Substitutions in a minibinder against ATP synthase subunit delta

The target was ATP synthase subunit delta from Lewinellaceae.

Target sequence: MTNSRVASRYAQSLIELAQERNQLEEIKADVDTLLAMGKNREFALLLRSPVVPPSKKQAILTQLLEKAKADKLTRLYVKLLIDKGRETDMLGILREFHEQYKRLKHISTVTLTSAAPLSAATLEIIKQQLVSAGMTEDSIELHTQIDTSLIGGFILEFDGKVYDASVAHKLKNMQDELRKPNLYQNQLAS

Starting binder: GPGEEAARKERDTQQGMAIAERLIRAHAEREGRRQGMSPEEIQDLVEDISVKVMLRILVAVNEGKDVDEALVAQFLADVVAIMAAR

Computed backbone of the complex, before any changes:
């Protein structure tokens, strides 16, 4: 079983050389461009084709990368993948690059679920508060989703933890408190 | 011309890759004997080193450097040192 180790090996080679050459951010942008191209069915089929000769794959990819103004290192890396017969694994390798990049840059991934879409300004405030409280790394990749059953408020998920600040959760807690007369619990519910 | 330069770069690349394949295989087989590695482990080591050395060769050729046995041996030594440091 090979794809995870192959993907890690090839992703690591690009990150290391890009860092050595002080080109990591330029190469990251090119990787994102190639991943976006991979959503196109015809591009994905080209990469996996057993009948298109390597020289033709090289020519097509060179043209696409030139039009995208990709860095020379990126173009040479794609040539390496084709020369090694790993272009069929290219998208998996590039996804692994993205994961290794996030680990290198200490980027926290946070999922925010809310009852309705939040404004960009509100999302930025939430990100700043998470960083200020020391709950996340200094950079956040924020993913948002909608769940109207929350009624209001939000749920944050990151680092394997869930922080439920929804109105639905607060109403449930209030129902439980009404069954137990305890002033101490009123302090904890706030 | 552009066609002649591309052809020269491709020849230099293939020459560098041939040198690399020989040096990397020899290194991996020596390491395999020293550590008692299986043929699959030796092939994995070859692949690990190859992708890193060959990318450096492609960059060197594109930058107009002469890629001879001494430079490829230096790339191999650098890659091996980096892998050992992990």
């Amino acid at each position: 079983m090979t794809n995870s180790r192959v993907a890690s090996r090839y992703a690591q080679s690009l990150i290391e050389l890009a860092q050595e050459r002080n080109q990591l951010e330029e190469i990251k942008a090119d990787v994102d461009t190639l991943l976006a191209m991979g959503k196109n069915r015809e591009f994905a089929l080209l990469l996996r084709s057993p009948v298109v000769p390597p020289s033709k794959k090289q020519a097509i990819l060179t043209q696409l990368l030139e039009k995208a103004k990709a860095d020379k290192l990126t173009r040479l890396y794609v040539k390496l993948l084709i020369d090694k017969g790993r272009e069929t694994d290219m998208l998996g390798i590039l996804r692994e690059f993205h994961e290794q990049y996030k680990r290198l840059k200490h980027i926290s991934t946070v999922t925010l679920t809310s009852a309705a879409p939040l404004s960009a300004a509100t999302l930025e405030i939430i990100k700043q508060q998470l960083v200020s409280a020391g709950m996340t790394e200094d950079s956040i990749e924020l993913h948002t989703q909608i769940d109207t059953s929350l009624i209001g408020g939000f749920i944050l998920e990151f680092d394997g933890k869930v922080y439920d600040a929804s109105v639905a959760h607060k109403l449930k807690n209030m129902q439980d408190e009404l069954r137990k007369p305890n002033l101490y619990q009123n302090q904890l519910a706030s | 011309g552009p066609g002649e330069e591309a052809a020269r770069k491709e020849r230099d690349t293939q020459q560098g890759m041939a040198i690399a394949e020989r040096l990397i295989r020899a290194h991996a087989e020596r390491e395999g004997r020293r550590q008692g590695m299986s043929p699959e482990e030796i092939q994995d080591l070859v692949e690990d080193i190859s992708v890193k050395v060959m990318l450096r060769i492609l960059v060197a050729v594109n930058e107009g450097k002469d890629v001879d046995e001494a430079l490829v041996a230096q790339f191999l030594a650098d890659v091996v040192a980096i892998m050992a440091a992990r």

All structures and binding changes described here were predicted by a model, not measured.

1. The first mutant combined Val59Asp in the binder's second helix with Arg86Ala at its tail. Val59 had grazed target Leu17, Arg21, Leu73 and Leu76, and Arg86 had brushed target Glu16. Predicted binding was much weaker. Asp59 formed salt bridges with target Arg21 and Lys72, but binder Glu63 lost its bridge to Arg21 and Ala86 made no lasting contact. A charge beside leucines may have been costly, though neither substitution was tested alone.

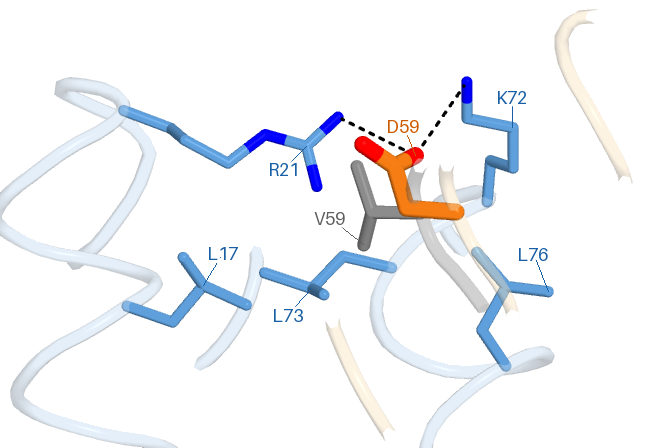
Val59Asp, with the old side chain gray, the new one orange, and target Leu17, Arg21, Lys72, Leu73 and Leu76 blue. In every panel, a dashed line is a polar contact in that particular model; the text counts only contacts that most of the models share.

2. Val51Met, in helix 2, came with Arg86Tyr. Val51 had rested against target Arg9, Tyr10 and Ser13. The pair weakened predicted binding. Met51 kept Tyr10 and reached target Tyr77, Leu80 and Leu81, while Tyr86 met target Gln12. Binder Glu47, Met54 and Leu58 each lost a partner, suggesting that the longer methionine unsettled its neighbors.

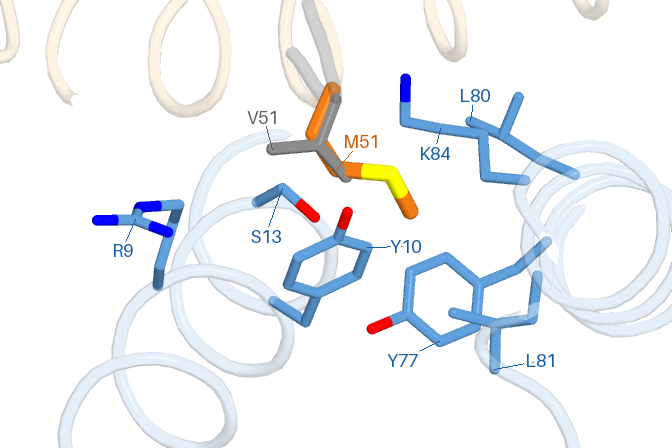
Val51Met among target Arg9, Tyr10, Ser13, Tyr77, Leu80 and Leu81.

3. Met54Asn replaced a helix 2 methionine that had leaned on target Lys84. Predicted binding became stronger, and this mutant took over as the incumbent. Asn54 only skimmed target Leu80 and Lys84. A short polar residue may have sat more comfortably beside the lysine, but the contacts offered no clear explanation.

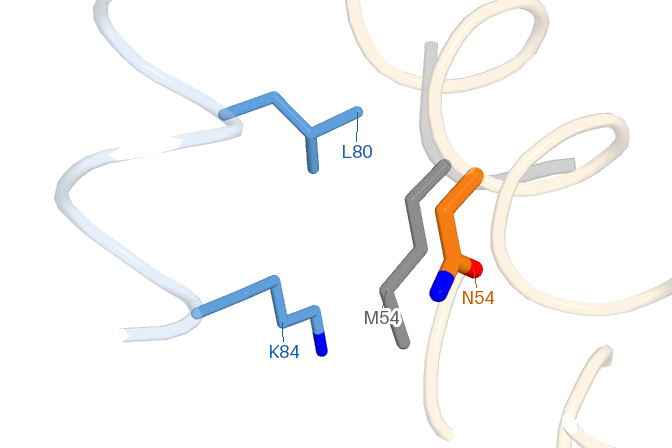
Met54Asn beside target Leu80 and Lys84.

4. Leu55Val was paired with Arg86Tyr. In the incumbent, Leu55 of helix 2 nestled among target Ser13, Leu17, Tyr77 and Leu80, while Arg86 hydrogen-bonded to target Gln12 and formed a salt bridge with Glu16. Binding was predicted to be far weaker. Val55 lost Ser13, and Tyr86 merely grazed Glu16. Both a poorer hydrophobic fit and the missing polar bonds could have contributed.

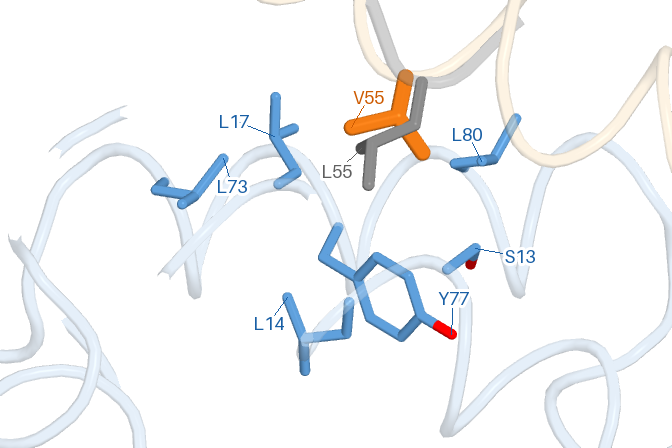
Leu55Val facing target Ser13, Leu17, Tyr77 and Leu80.

5. Next came Leu58Ile and Arg86Gln. Leu58, on helix 2, had lain against target Leu76, Lys79 and Leu80. The result was weaker predicted binding. Ile58 no longer reached Leu80, and Gln86 let go of target Gln12 and held Glu16 by a hydrogen bond instead of a salt bridge. Either change might have mattered.

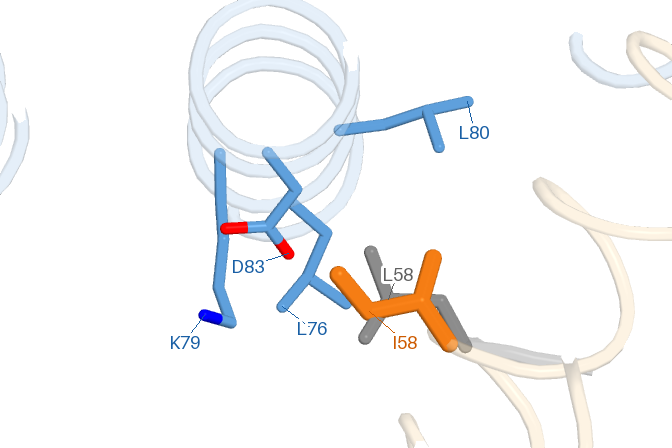
Leu58Ile with target Leu76, Lys79, Leu80 and Asp83.

6. Leu58Ile returned alongside Val51Pro, replacing a valine that touched target Arg9 and Tyr10. Predicted binding stayed about the same, so the incumbent remained. Pro51 kept Tyr10, Ile58 contacted target Leu76 and Leu80, and binder Leu55 gained target Leu14. Small gains and losses may have cancelled.

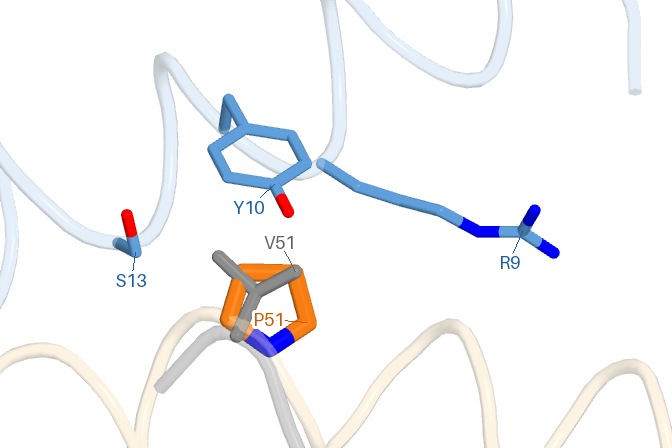
Val51Pro near target Arg9, Tyr10 and Ser13.

7. Leu58Met alone changed the residue facing target Leu76, Lys79 and Leu80. It left predicted binding essentially unchanged and was not kept. Methionine touched the same partners, presumably because its flexible hydrophobic chain could stand in for leucine.

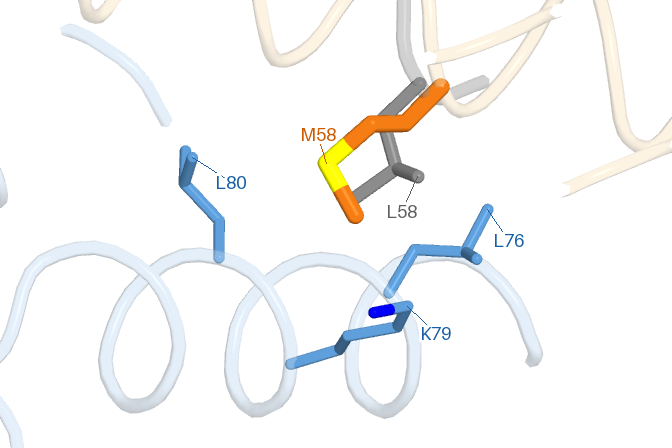
Leu58Met against target Leu76, Lys79 and Leu80.

8. Arg56His replaced a helix 2 arginine that lay along target Leu17 and formed a salt bridge with Glu20. Predicted binding weakened sharply. His56 scarcely reached either partner. Being shorter and mostly neutral, histidine probably could supply neither arginine's long stem for packing nor its charged tip.

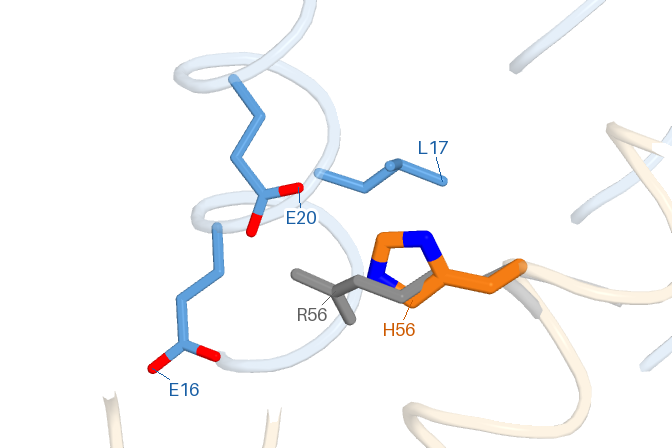
Arg56His with target Glu16, Leu17 and Glu20.

9. Met17Tyr, in helix 1, was combined with Leu58Ile. Met17 had made only glancing contact with target Leu80 and Lys84, next to the patch covered by Leu58. Stronger predicted binding made this the incumbent. Tyr17 settled against target Leu80, Asp83 and Lys84 and hydrogen-bonded to Asp83, while Ile58 held Leu76 and Lys79. The tyrosine's ring and hydroxyl offered a plausible explanation, but the gain belonged to the pair.

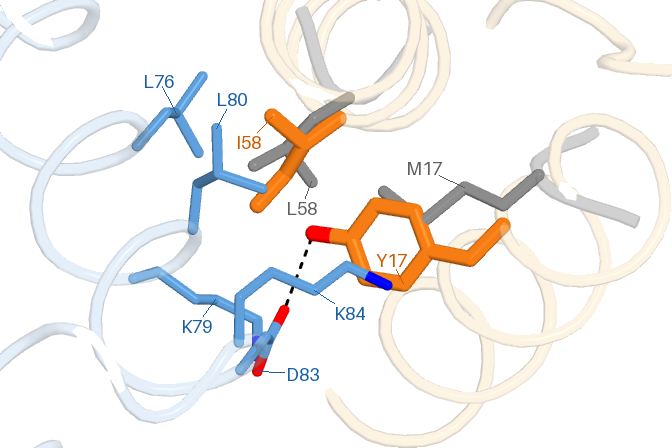
Met17Tyr and Leu58Ile with target Leu76, Lys79, Leu80, Asp83 and Lys84.

10. Val51Pro and Arg86Gln were then made together. Val51 had touched target Arg9, Tyr10 and Ser13, and Arg86 had bonded to target Gln12 and Glu16. Predicted binding strengthened, and both were carried forward. Pro51 sat against Arg9 and Tyr10, and Gln86 hydrogen-bonded to both of arginine's partners. Binder Lys52 added packing against those same two residues, and binder Leu55 reached target Leu14, hinting at a better-seated helix.

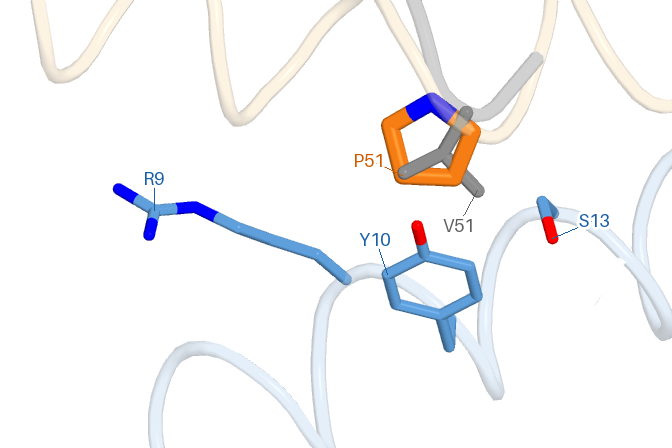
Val51Pro alongside target Arg9, Tyr10 and Ser13.

11. Glu47Ser and Pro51Ala both altered helix 2, where Glu47 had formed a salt bridge with target Arg9 and Pro51 had met Arg9 and Tyr10. Predicted binding held level, and neither was adopted. Ser47 lost the bridge but still touched Arg9, and Ala51 kept proline's partners. Apparently neither that bridge nor the proline ring was essential.

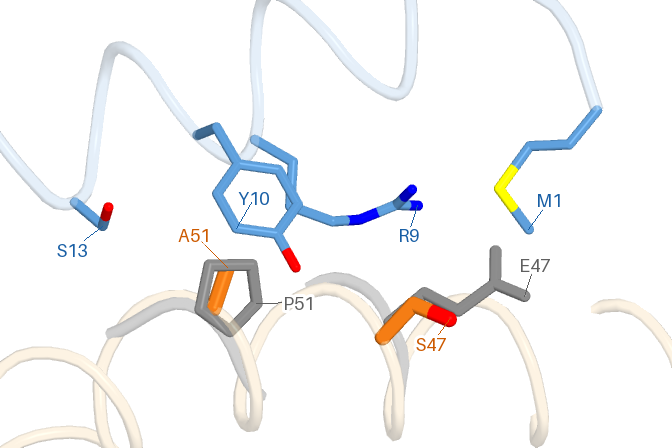
Glu47Ser and Pro51Ala near target Met1, Arg9, Tyr10 and Ser13.

12. Thr13Arg, in helix 1, accompanied Val59Leu. Thr13 had hardly reached target Asp83, and Val59 had rested on target Leu76. This mutant had weaker predicted binding. Arg13 paired with Asp83 but approached the target's positive Lys79, which lost its salt bridge to binder Glu10. Leu59 traded Leu76 for target Arg21. Charge repulsion, lost hydrophobic contact or both may have been responsible.

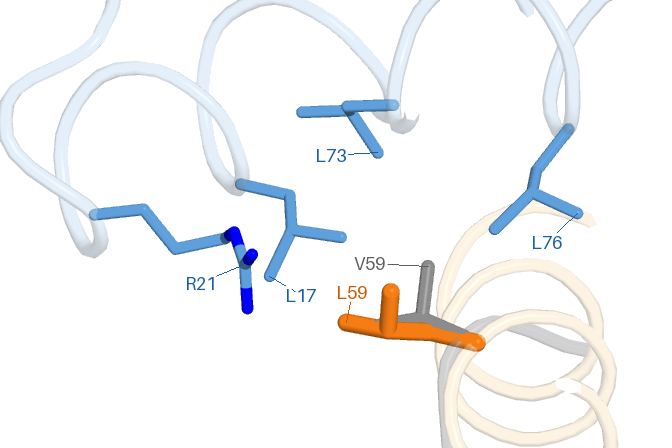
Val59Leu among target Leu17, Arg21, Leu73 and Leu76.

13. Ile42Ala changed a helix 2 residue with no lasting target contact, and Ile82Met a helix 3 residue that grazed target Glu16. With predicted binding about equal, the incumbent stood. Ala42 stayed out of the interface, and Met82 leaned on Glu16, a peripheral contact that seemed to add little.

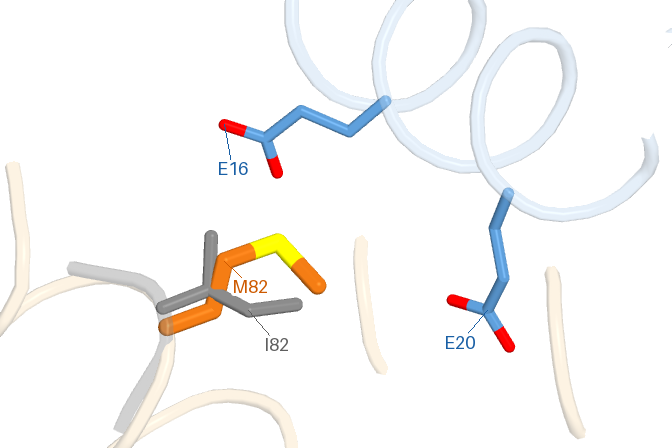
Ile82Met beside target Glu16 and Glu20.

14. Glu29Arg reversed a helix 1 charge that had no regular partner on the target. There was no real change in predicted binding, and the substitution was dropped. Arg29 also lay outside the interface, which likely explained the indifference.

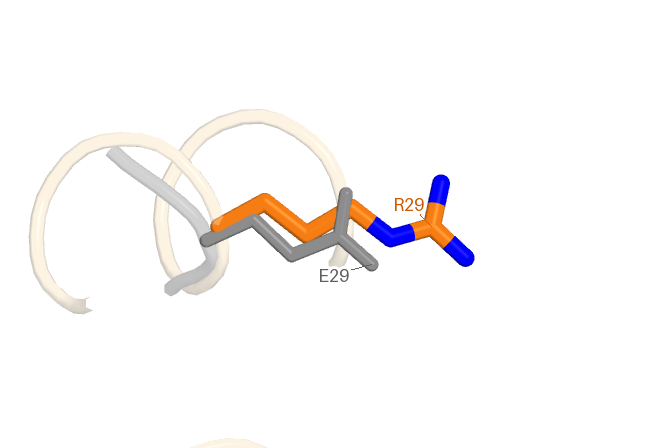
Glu29Arg, with no target residue near enough to draw.

15. Asn54Tyr and Leu55Lys changed neighbors in helix 2. Asn54 had skimmed target Leu80 and Lys84, while Leu55 had sat among target Leu14, Leu17, Tyr77 and Leu80. Predicted binding came out far weaker. Tyr54 pressed on Leu80 and Lys84. Lys55 kept Leu17 but left the rest of the patch, bonding to target Glu16 and the Ser13 backbone. These polar bonds probably could not repay the lost hydrophobic packing, though the tyrosine may also have hurt.

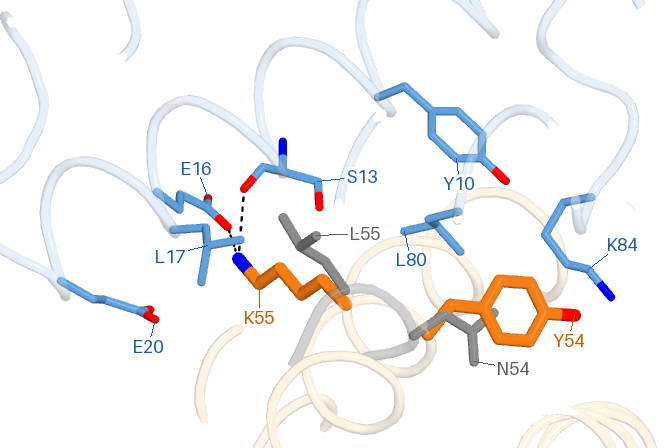
Asn54Tyr and Leu55Lys with target Ser13, Glu16, Leu17, Leu80 and Lys84.

16. Asp44Ser removed a helix 2 charge that formed salt bridges with target Arg5 and Arg9. Predicted binding was much as before, and the incumbent kept its aspartate. Ser44 hydrogen-bonded to both arginines and preserved a backbone hydrogen bond to Arg9, which seemingly made up for the bridges.

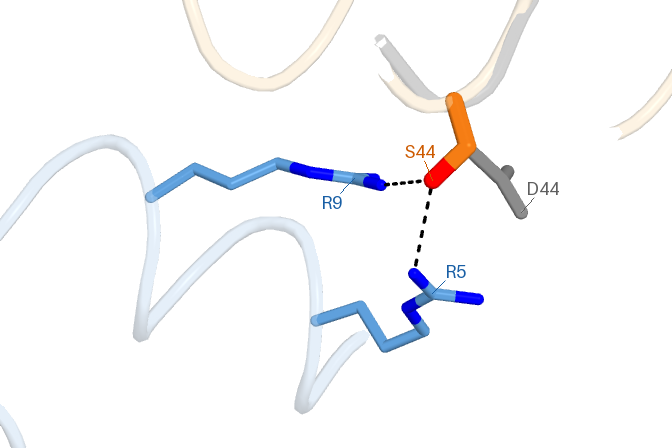
Asp44Ser facing target Arg5 and Arg9.

17. Asp44Tyr replaced the same partner of target Arg5 and Arg9, while Asn54Gln lengthened the residue that brushed target Leu80 and Lys84. Together they gave weaker predicted binding. Tyr44 lay against Arg5 without aspartate's polar bonds, and Gln54 made fuller contact with Leu80 and Lys84. The lost bonds were a plausible cause, as was extra bulk at position 54.

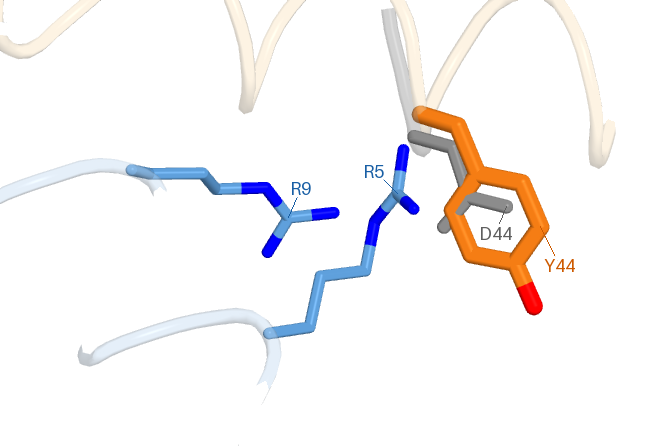
Asp44Tyr beside target Arg5 and Arg9.

The best design overall was mutant 10, carrying Met17Tyr, Val51Pro, Met54Asn, Leu58Ile and Arg86Gln. Its predicted binding was much stronger than the starting binder's, and its interface was modelled with confidence.

Final binder: GPGEEAARKERDTQQGYAIAERLIRAHAEREGRRQGMSPEEIQDLVEDISPKVNLRIIVAVNEGKDVDEALVAQFLADVVAIMAAQ

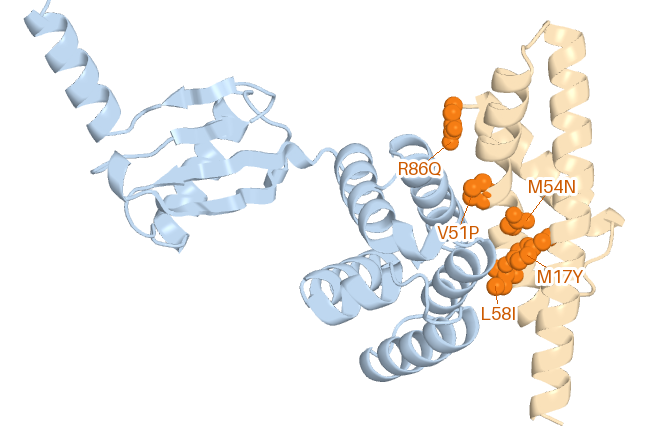
The final complex, with the target pale blue, the binder pale orange and side chains that differ from the start as orange spheres.

Against this target, the predictions favored a hydrophobic center on binder helix 2. Leu55 filled the patch formed by target Leu14, Leu17, Tyr77 and Leu80, Val59 covered target Leu76, and position 58 accepted leucine, methionine or, in some combinations, isoleucine. Nearby, they favored a compact proline or alanine at 51, a short asparagine at 54 and, together with Ile58, a tyrosine at 17 reaching target Asp83.

Around that center, the predictions favored complementary polar residues, most clearly binder Arg56 against target Leu17 and Glu20. Aspartate or serine at 44 suited target Arg5 and Arg9, and arginine or, alongside Pro51, glutamine at 86 suited target Gln12 and Glu16. Binder Glu10, Asp48, Lys52 and Glu63 also formed salt bridges but were never varied. The clearest thing to avoid was histidine at 56. Paired substitutions also argued against valine or lysine at 55, aspartate or leucine at 59, bulkier residues at 44, 51 and 54, and a positive charge beside target Lys79.